Improving a minibinder against ribosomal protein bL25

The binder covers a patch of strands and loops on the large ribosomal subunit protein bL25 from Pseudomonadota, with a short helix at its side. This surface offers exposed backbone groups for hydrogen bonding, a mix of polar and charged side chains, and a few hydrophobic ones.

Target sequence: MSGTHIIDVQDRTEFGTRATRRLRTQGLIPAEVYGHGDNDHLSLNAREFTKQLRTPGFASAVVQLKSDKKNESALIQSVRRHPVSGDIIHVDFLRVSLSEEVAHAVPLHFVGAEKCPGVKAGGMFEPIRRELEIHAKVRDLPDFIEVDVSGMNLRDVIHVLDIPLPEGCKVVTDVNFTLCTVVGHGGPAGGGEEG

Starting design, a helical minibinder of 81 residues: SKEAAEKAAKEIEKIFEEKGLSKKEIKEIFKVLEKADGDWNEALDYLKKLGLSKKEAEFIVDNYAHPLGYKAMKEMAKKYQ

Here is the predicted structure of the unmutated complex.
Amino acid sequence: MSGTHIIDVQDRTEFGTRATRRLRTQGLIPAEVYGHGDNDHLSLNAREFTKQLRTPGFASAVVQLKSDKKNESALIQSVRRHPVSGDIIHVDFLRVSLSEEVAHAVPLHFVGAEKCPGVKAGGMFEPIRRELEIHAKVRDLPDFIEVDVSGMNLRDVIHVLDIPLPEGCKVVTDVNFTLCTVVGHGGPAGGGEEG
Amino acid sequence: SKEAAEKAAKEIEKIFEEKGLSKKEIKEIFKVLEKADGDWNEALDYLKKLGLSKKEAEFIVDNYAHPLGYKAMKEMAKKYQ
């Protein structure tokens, strides 16, 4: 498939705590899809979905929900995990039109941290945000936003407005958030901890 | 990838040729795909009516539903305007 993410789903007719527990023992995850005026209750295969989530960019990508009666584009809105086992216990989807504009959280991929001057000088690269909420038409949504940090020195900060966004994407917020920094006590130059 | 999307568009064009579809039929396919806009059932039914297999119809829809596939297919569609 040319990068299309396909999720096989089934409609479910049983609800409540007992029914969802039964689904999970069968290797299924309960899910819901909303948007465009309808809510549907679905189930999907836990092993296959967990494997799909390991694909870079899958969680933020436009997916197709497929069953015998459905073929719809959607976004993954949330994935809930059991806090101890880490198993996926519930998924929410949002139906989308490809032409509509949405606000969606897109992961940040920081590249070059190990080789940046600040880390070589003994600092530590610290991501402050791992996702950035953007406005874009669904068809313009990227799988991730790459942030090149290879030039960062000790105590450098990269803010939202410092990074290039893909064509068609705008940041949701007006605030110029900090995305990442290089922290440390300072290298051979003695740092700057004293005021 | 962009390269994979362009390759898929060429494969789709080859499917159109192998099925002997006219320019008018191909133009109508793109209209149907654009109108679907995220609800693909009717587009799939239309493609099957034109003689495409389930696999061929799904391949076309899956690529049109993807942002990179969409861009490659819109570029290819210019040949049929």

All structures here are computer models, and every effect on binding is predicted from them rather than measured. Each variant makes one mutation in the running best, which at first is the starting design.

Variant 1. Changing the binder's aspartate 37 to arginine gives a predicted loss. Asp37 sits in a loop, lies against target Ser97 and Ser99, and hydrogen bonds to the backbone of Leu98 and Ser99 and to the Ser99 side chain. With arginine, the binder cannot be placed reliably. A long, positive hydrogen bond donor is probably a poor substitute for a compact acceptor here.

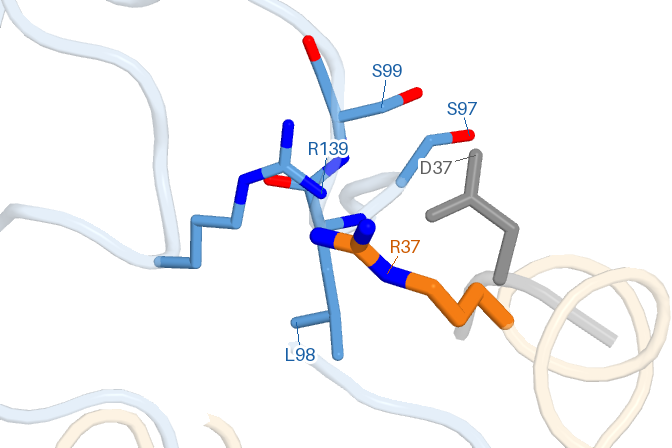
Aspartate 37 to arginine, laid onto the earlier pose, with the old side chain in gray, the new in orange, and target Ser97, Leu98, Ser99 and Arg139 in blue. Only one of the repeated predictions is pictured each time, with dashes for its possible hydrogen bonds; the description keeps to bonds found in a majority of the models.

Variant 2. Mutating glycine 38 to aspartate, in the same binder loop, is predicted to diminish binding. Gly38 makes a backbone-to-backbone hydrogen bond with target Ser73. The variant has no dependable pose to inspect, but such a close approach may need glycine's small size or its unusual freedom of backbone angles.

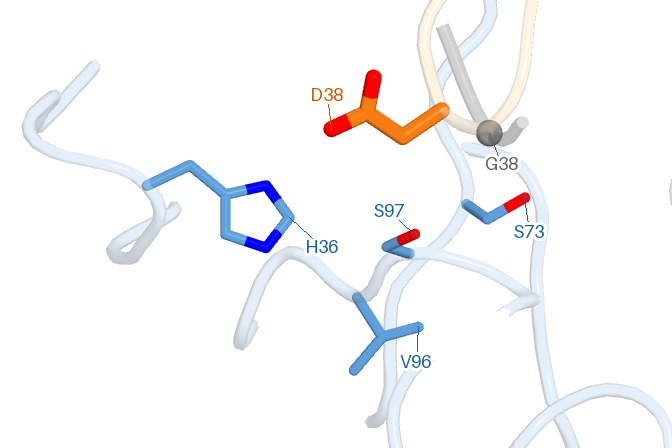
Glycine 38 to aspartate, with target His36, Ser73, Val96 and Ser97.

Variant 3. With tyrosine 70 to serine, in the binder's fifth helix, the modelled interaction gets weaker. Tyr70 rests against target Arg139 and hydrogen bonds to it, while the serine variant's position on the target is uncertain. Serine keeps a hydroxyl but likely lacks the reach and surface of the ring.

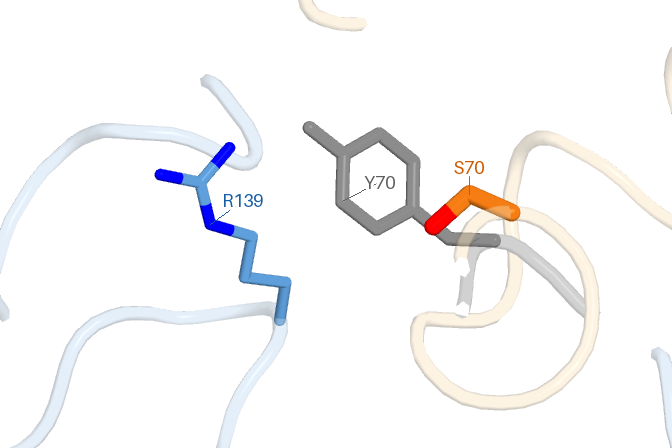
Tyrosine 70 to serine, laid onto the earlier pose, beside target Arg139.

Variant 4. Changing leucine 68 to alanine, also in the fifth helix, gives a predicted gain. Neither side chain is in consistent contact with the target, so the contacts do not explain the result. Alanine suits helices, and an indirect effect on the binder's shape is possible. Ala68 is carried forward in the new running best.

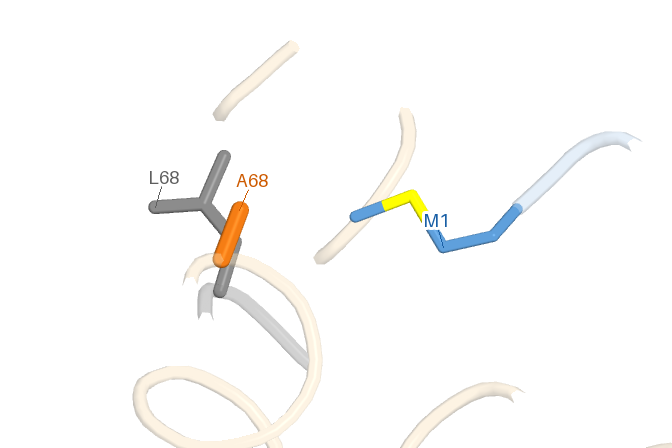
Leucine 68 to alanine, with target Met1.

Variant 5. Mutating histidine 66 to glutamine is predicted to boost binding greatly. In the loop before the binder's fifth helix, His66 lay against target Met1. Gln66 instead touches target His5 and hydrogen bonds to the backbone of target Val62. Its flexible amide seems able to reach a backbone group that the ring did not, plausibly a firmer anchor than a contact at the end of a chain. Gln66 joins Ala68 in the running best.

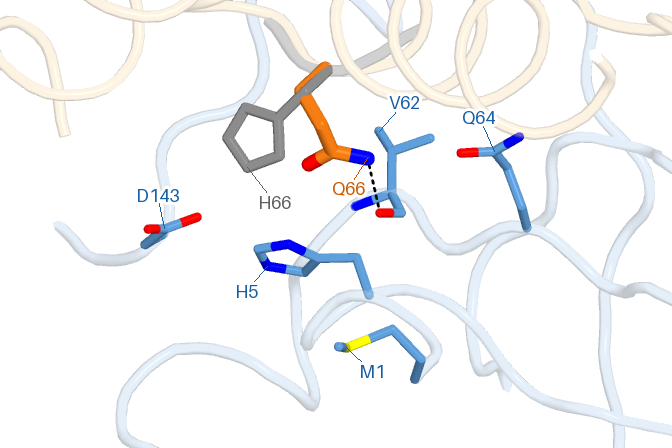
Histidine 66 to glutamine, with target Met1, His5, Val62, Gln64 and Asp143.

Variant 6. With tyrosine 70 to tryptophan, the design is expected to be a stronger binder. Tyrosine's hydrogen bond to target Arg139 disappears, but Trp70 still lies against that arginine. Aromatic faces pair well with arginine's flat, positive end, and tryptophan offers a broader face. Taken with the serine variant, this suggests that the ring matters more than the hydroxyl. The running best now carries Gln66, Ala68 and Trp70.

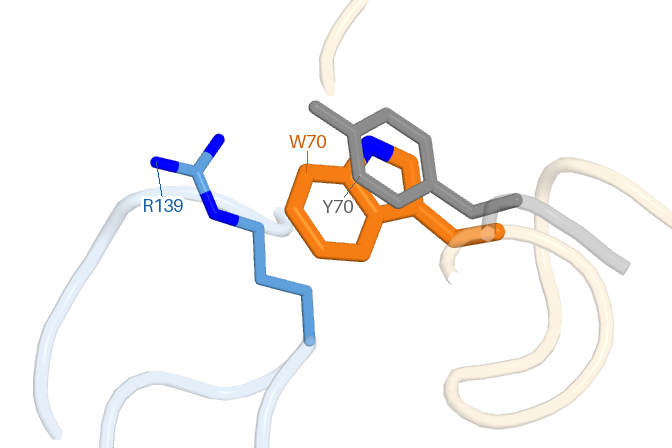
Tyrosine 70 to tryptophan, beside target Arg139.

Variant 7. Changing lysine 71 to glutamate, in the binder's fifth helix, gives a large predicted loss. Lys71 only grazes target Arg139 and Asp140, and Glu71 finds no lasting partner. Elsewhere, binder Asp37 stops packing against target Ser99 and binder Gln66 leaves target Thr4, although binder Asp37 and Asn41 pick up other contacts. Repulsion from target Asp140 could be shifting the binder, but the contacts do not establish that.

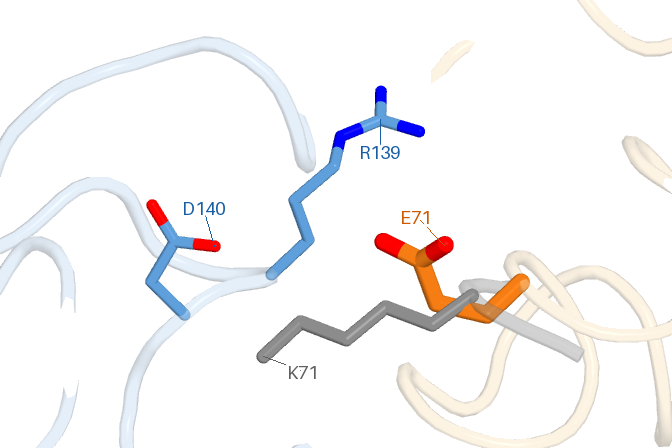
Lysine 71 to glutamate, with target Arg139 and Asp140.

Variant 8. The mutation of lysine 7 to valine makes the modelled interaction weaker. This position in the binder's first helix has no persistent target contact with either residue, yet binder Asp37 loses its packing against target Ser99. Valine branches close to the backbone and is less suited to helices, so the effect may pass through the binder's fold.

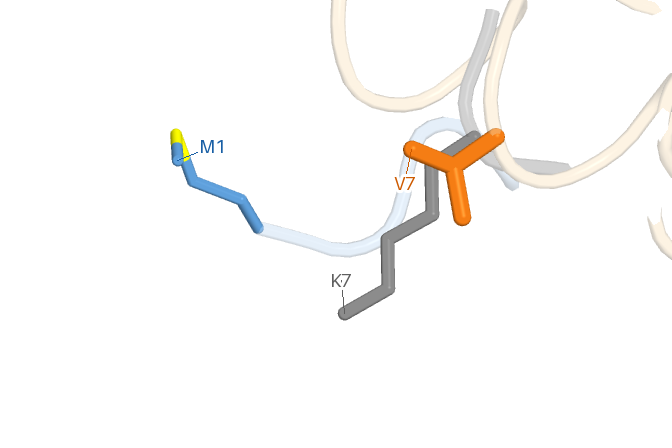
Lysine 7 to valine, with target Met1.

Variant 9. Mutating proline 67 to arginine is predicted to diminish binding sharply. Pro67, at the start of the binder's fifth helix, nestles against target Val62, Arg139 and Leu141. Arg67 merely brushes target residues Arg139 through Pro142. The salt bridge from binder Glu34 to target Arg139 also goes, and binder Asp62 and Gln66 both lose touch with target Thr4. A long, positive side chain probably fits badly on a partly hydrophobic spot beside another arginine.

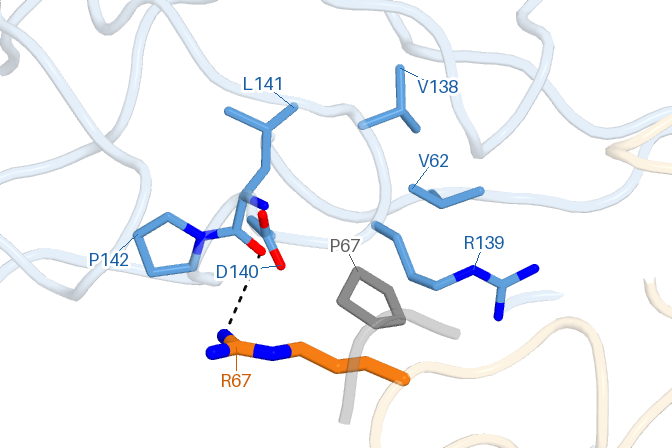
Proline 67 to arginine, with target Val62, Val138, Arg139, Asp140, Leu141 and Pro142.

Variant 10. With aspartate 62 to glutamate, in the binder's fourth helix, the design is expected to be a weaker binder. Asp62 touches target Thr4 and Ile6, hydrogen bonds to target Gln64 and forms a salt bridge with target Lys66. Glu62 keeps only the Ile6 contact and adds a hydrogen bond to the backbone of target Gly3. Among other shifts, binder Glu58 takes over the salt bridge. Since the charge is unchanged, the shorter side chain appears to place it better.

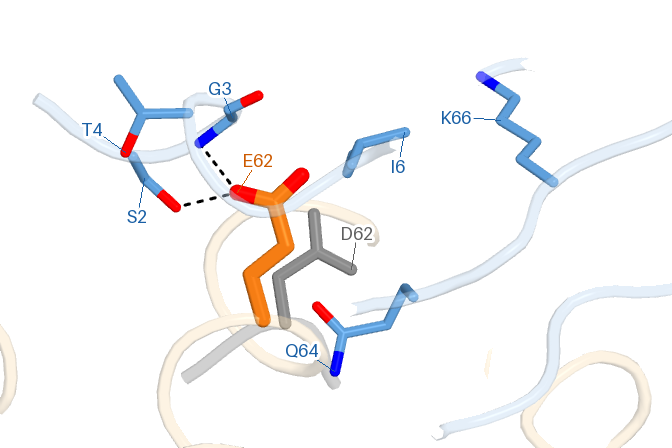
Aspartate 62 to glutamate, with target Gly3, Thr4, Ile6, Gln64 and Lys66.

Variant 11. Changing tryptophan 40 to glutamine, in the binder's third helix, makes the modelled interaction much weaker. Trp40 spreads across target Asn71, Glu72 and Leu98 and hydrogen bonds to target Ser73. Gln40 retains only the packing and backbone hydrogen bond with Asn71. Nearby, binder Asp37 gains a hydrogen bond to target Ser97 but loses those to the backbone of Leu98 and Ser99. The large ring probably both fills this area and steadies the neighboring loop.

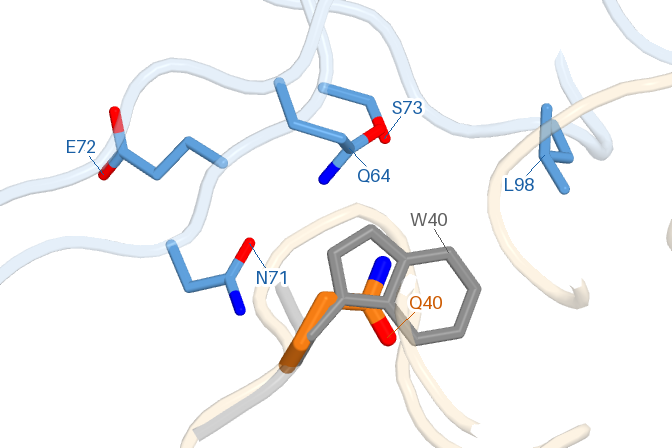
Tryptophan 40 to glutamine, with target Gln64, Asn71, Glu72, Ser73 and Leu98.

Variant 12. The mutation of aspartate 37 to serine brings a large predicted loss. Binder Ser37 makes only glancing contact with target His36, Val96 and Ser97, without aspartate's hydrogen bonds to Leu98 and Ser99. Binder Asp62 also leaves target Ile6. Being small and polar seems insufficient, perhaps because a hydroxyl cannot match the reach and charge of a carboxylate.

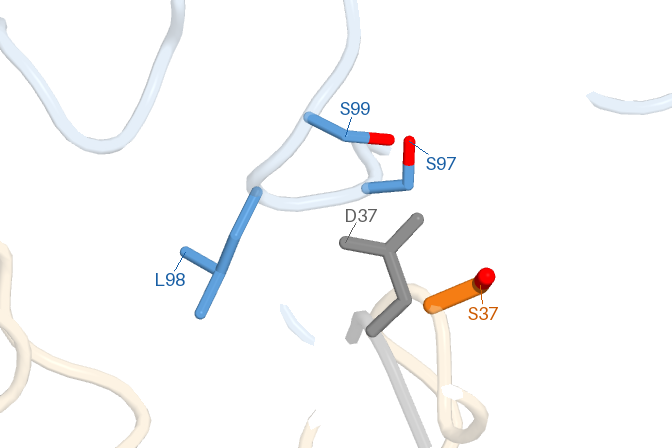
Aspartate 37 to serine, with target Ser97, Leu98 and Ser99.

Variant 13. With glutamine 66 to phenylalanine, the design is expected to be a much weaker binder. In the running best, Gln66 now lies against target Gly3 and Thr4 and still hydrogen bonds to the backbone of target Val62. No trustworthy arrangement emerges for the variant. Phenylalanine's side chain cannot make that bond, and the earlier histidine likewise suggests that a slender amide suits this site better than a ring.

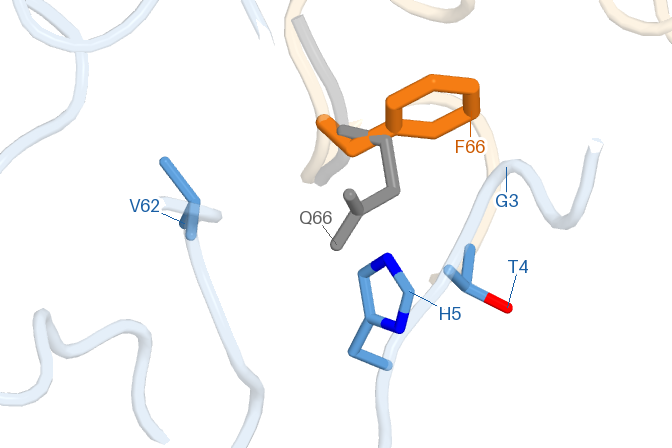
Glutamine 66 to phenylalanine, with target Gly3, Thr4, His5 and Val62.

Variant 14. Mutating tryptophan 70 to glutamate is predicted to diminish binding greatly. Binder Trp70 lay against target Arg139, and without it the model does not settle on a clear placement. An opposite charge might look like a natural partner for arginine, but an exposed salt bridge must compete with water. The residues tried here point to aromatic surface as the more useful property.

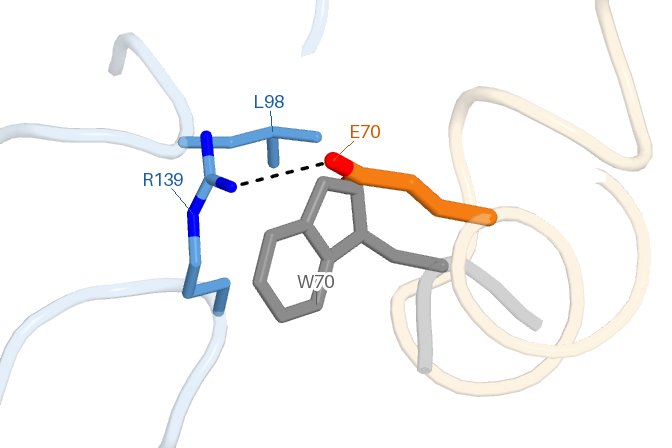
Tryptophan 70 to glutamate, with target Leu98 and Arg139.

Variant 15. Changing glutamate 58 to aspartate, in the binder's fourth helix, gives a predicted loss. Both residues only skim target Lys66, so the contacts offer no clear cause. Aspartate's lower tendency to form helices may contribute.

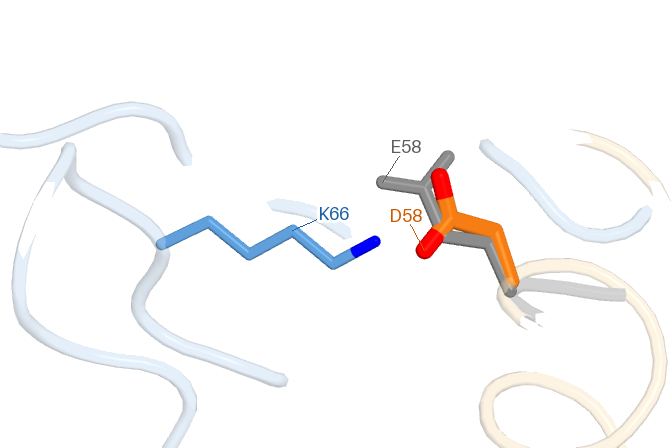
Glutamate 58 to aspartate, beside target Lys66.

Variant 16. With asparagine 41 to glycine, the modelled interaction gets weaker. Asn41, in the binder's third helix, hydrogen bonds to the backbone of target Lys69, whereas Gly41 has just a faint contact with target Asn71. Removing the amide likely costs an anchor, and glycine may also loosen the helix.

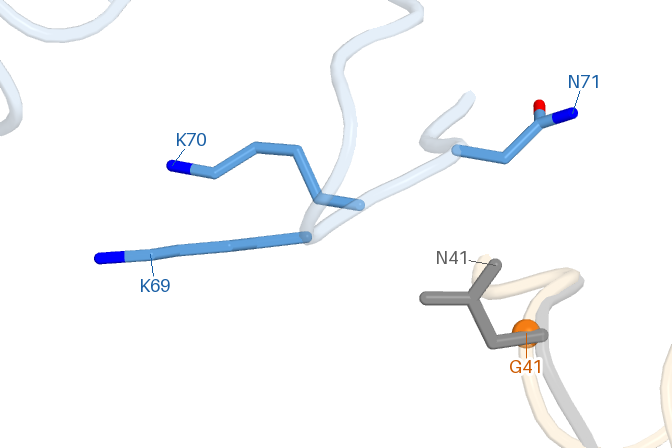
Asparagine 41 to glycine, with target Lys69, Lys70 and Asn71.

Variant 17. The mutation of aspartate 37 to leucine is expected to make a far weaker binder. Leu37 hardly meets target Val96 and Ser97, the hydrogen bonds to target Leu98 and Ser99 vanish, and binder Asp62 loses contact with target Ile6. Leucine branches much as aspartate does but is nonpolar. Alongside arginine and serine, it suggests that this target loop favors the carboxylate itself.

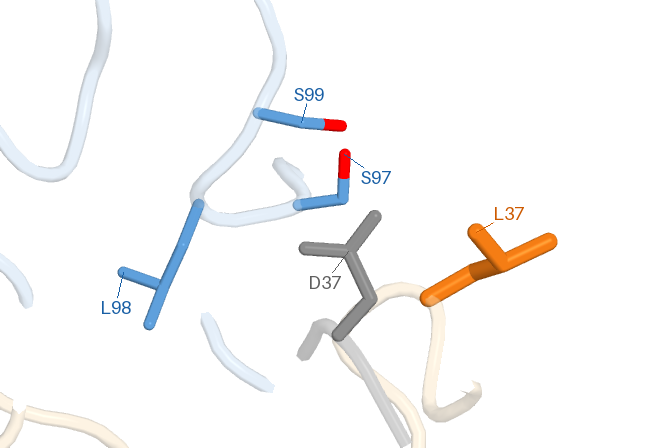
Aspartate 37 to leucine, with target Ser97, Leu98 and Ser99.

Variant 18. Changing proline 67 to alanine produces a large predicted loss. Where binder Pro67 fitted against target Val62, Arg139 and Leu141, Ala67 only grazes Arg139. Binder Gln66 loses its hydrogen bond to target Val62, and binder Asp62 leaves target Thr4. Since a small and a large replacement both fare poorly, proline's ring probably provides a close fit and also holds its neighbor in position.

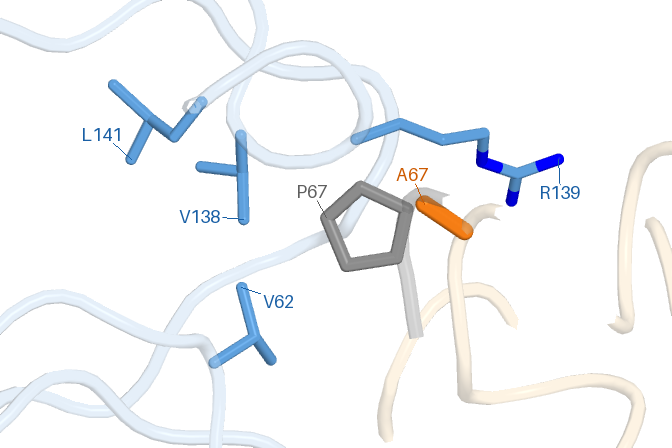
Proline 67 to alanine, with target Val62, Val138, Arg139 and Leu141.

The best design overall is variant 6, which combines leucine 68 to alanine, histidine 66 to glutamine and tyrosine 70 to tryptophan. It is expected to be a much stronger binder than the starting design, and its interface is modelled with confidence.

Final sequence: SKEAAEKAAKEIEKIFEEKGLSKKEIKEIFKVLEKADGDWNEALDYLKKLGLSKKEAEFIVDNYAQPAGWKAMKEMAKKYQ

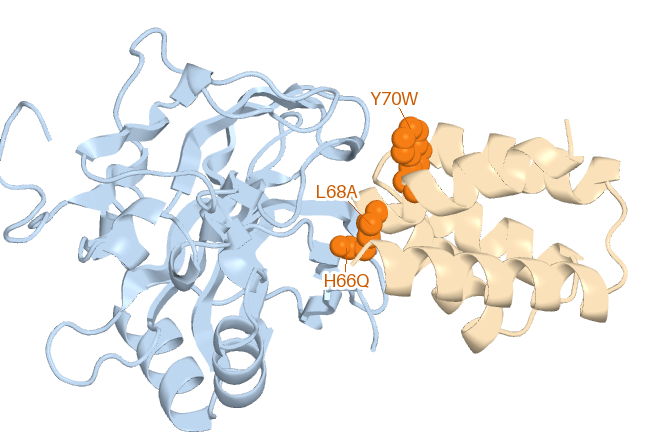
The whole final complex, with the target in pale blue, the binder in pale orange, and the side chains that differ from the start as orange spheres.

The predictions favor a binder that hydrogen bonds to this target's exposed backbone. On the binder, that means aspartate at 37 for target Leu98 and Ser99, glycine at 38 for target Ser73, asparagine at 41 for target Lys69, and glutamine at 66 for target Val62, the source of the largest predicted gain. Aspartate at 62 is preferred to the longer glutamate for meeting target Gln64 and Lys66.

Around these polar anchors, the predictions favor rings: tryptophan at 40 across target Asn71, Glu72 and Leu98, proline at 67 against target Val62, Arg139 and Leu141, and a large aromatic at 70 against target Arg139, which also pairs with binder Glu34. They argue against replacing these rings with small or polar residues, putting a ring at 66, or giving up the carboxylate at 37. Binder positions with little or no contact also deserve care: for reasons that are less clear, the models prefer alanine to leucine at 68, and disfavor valine at 7, aspartate at 58 and especially glutamate at 71.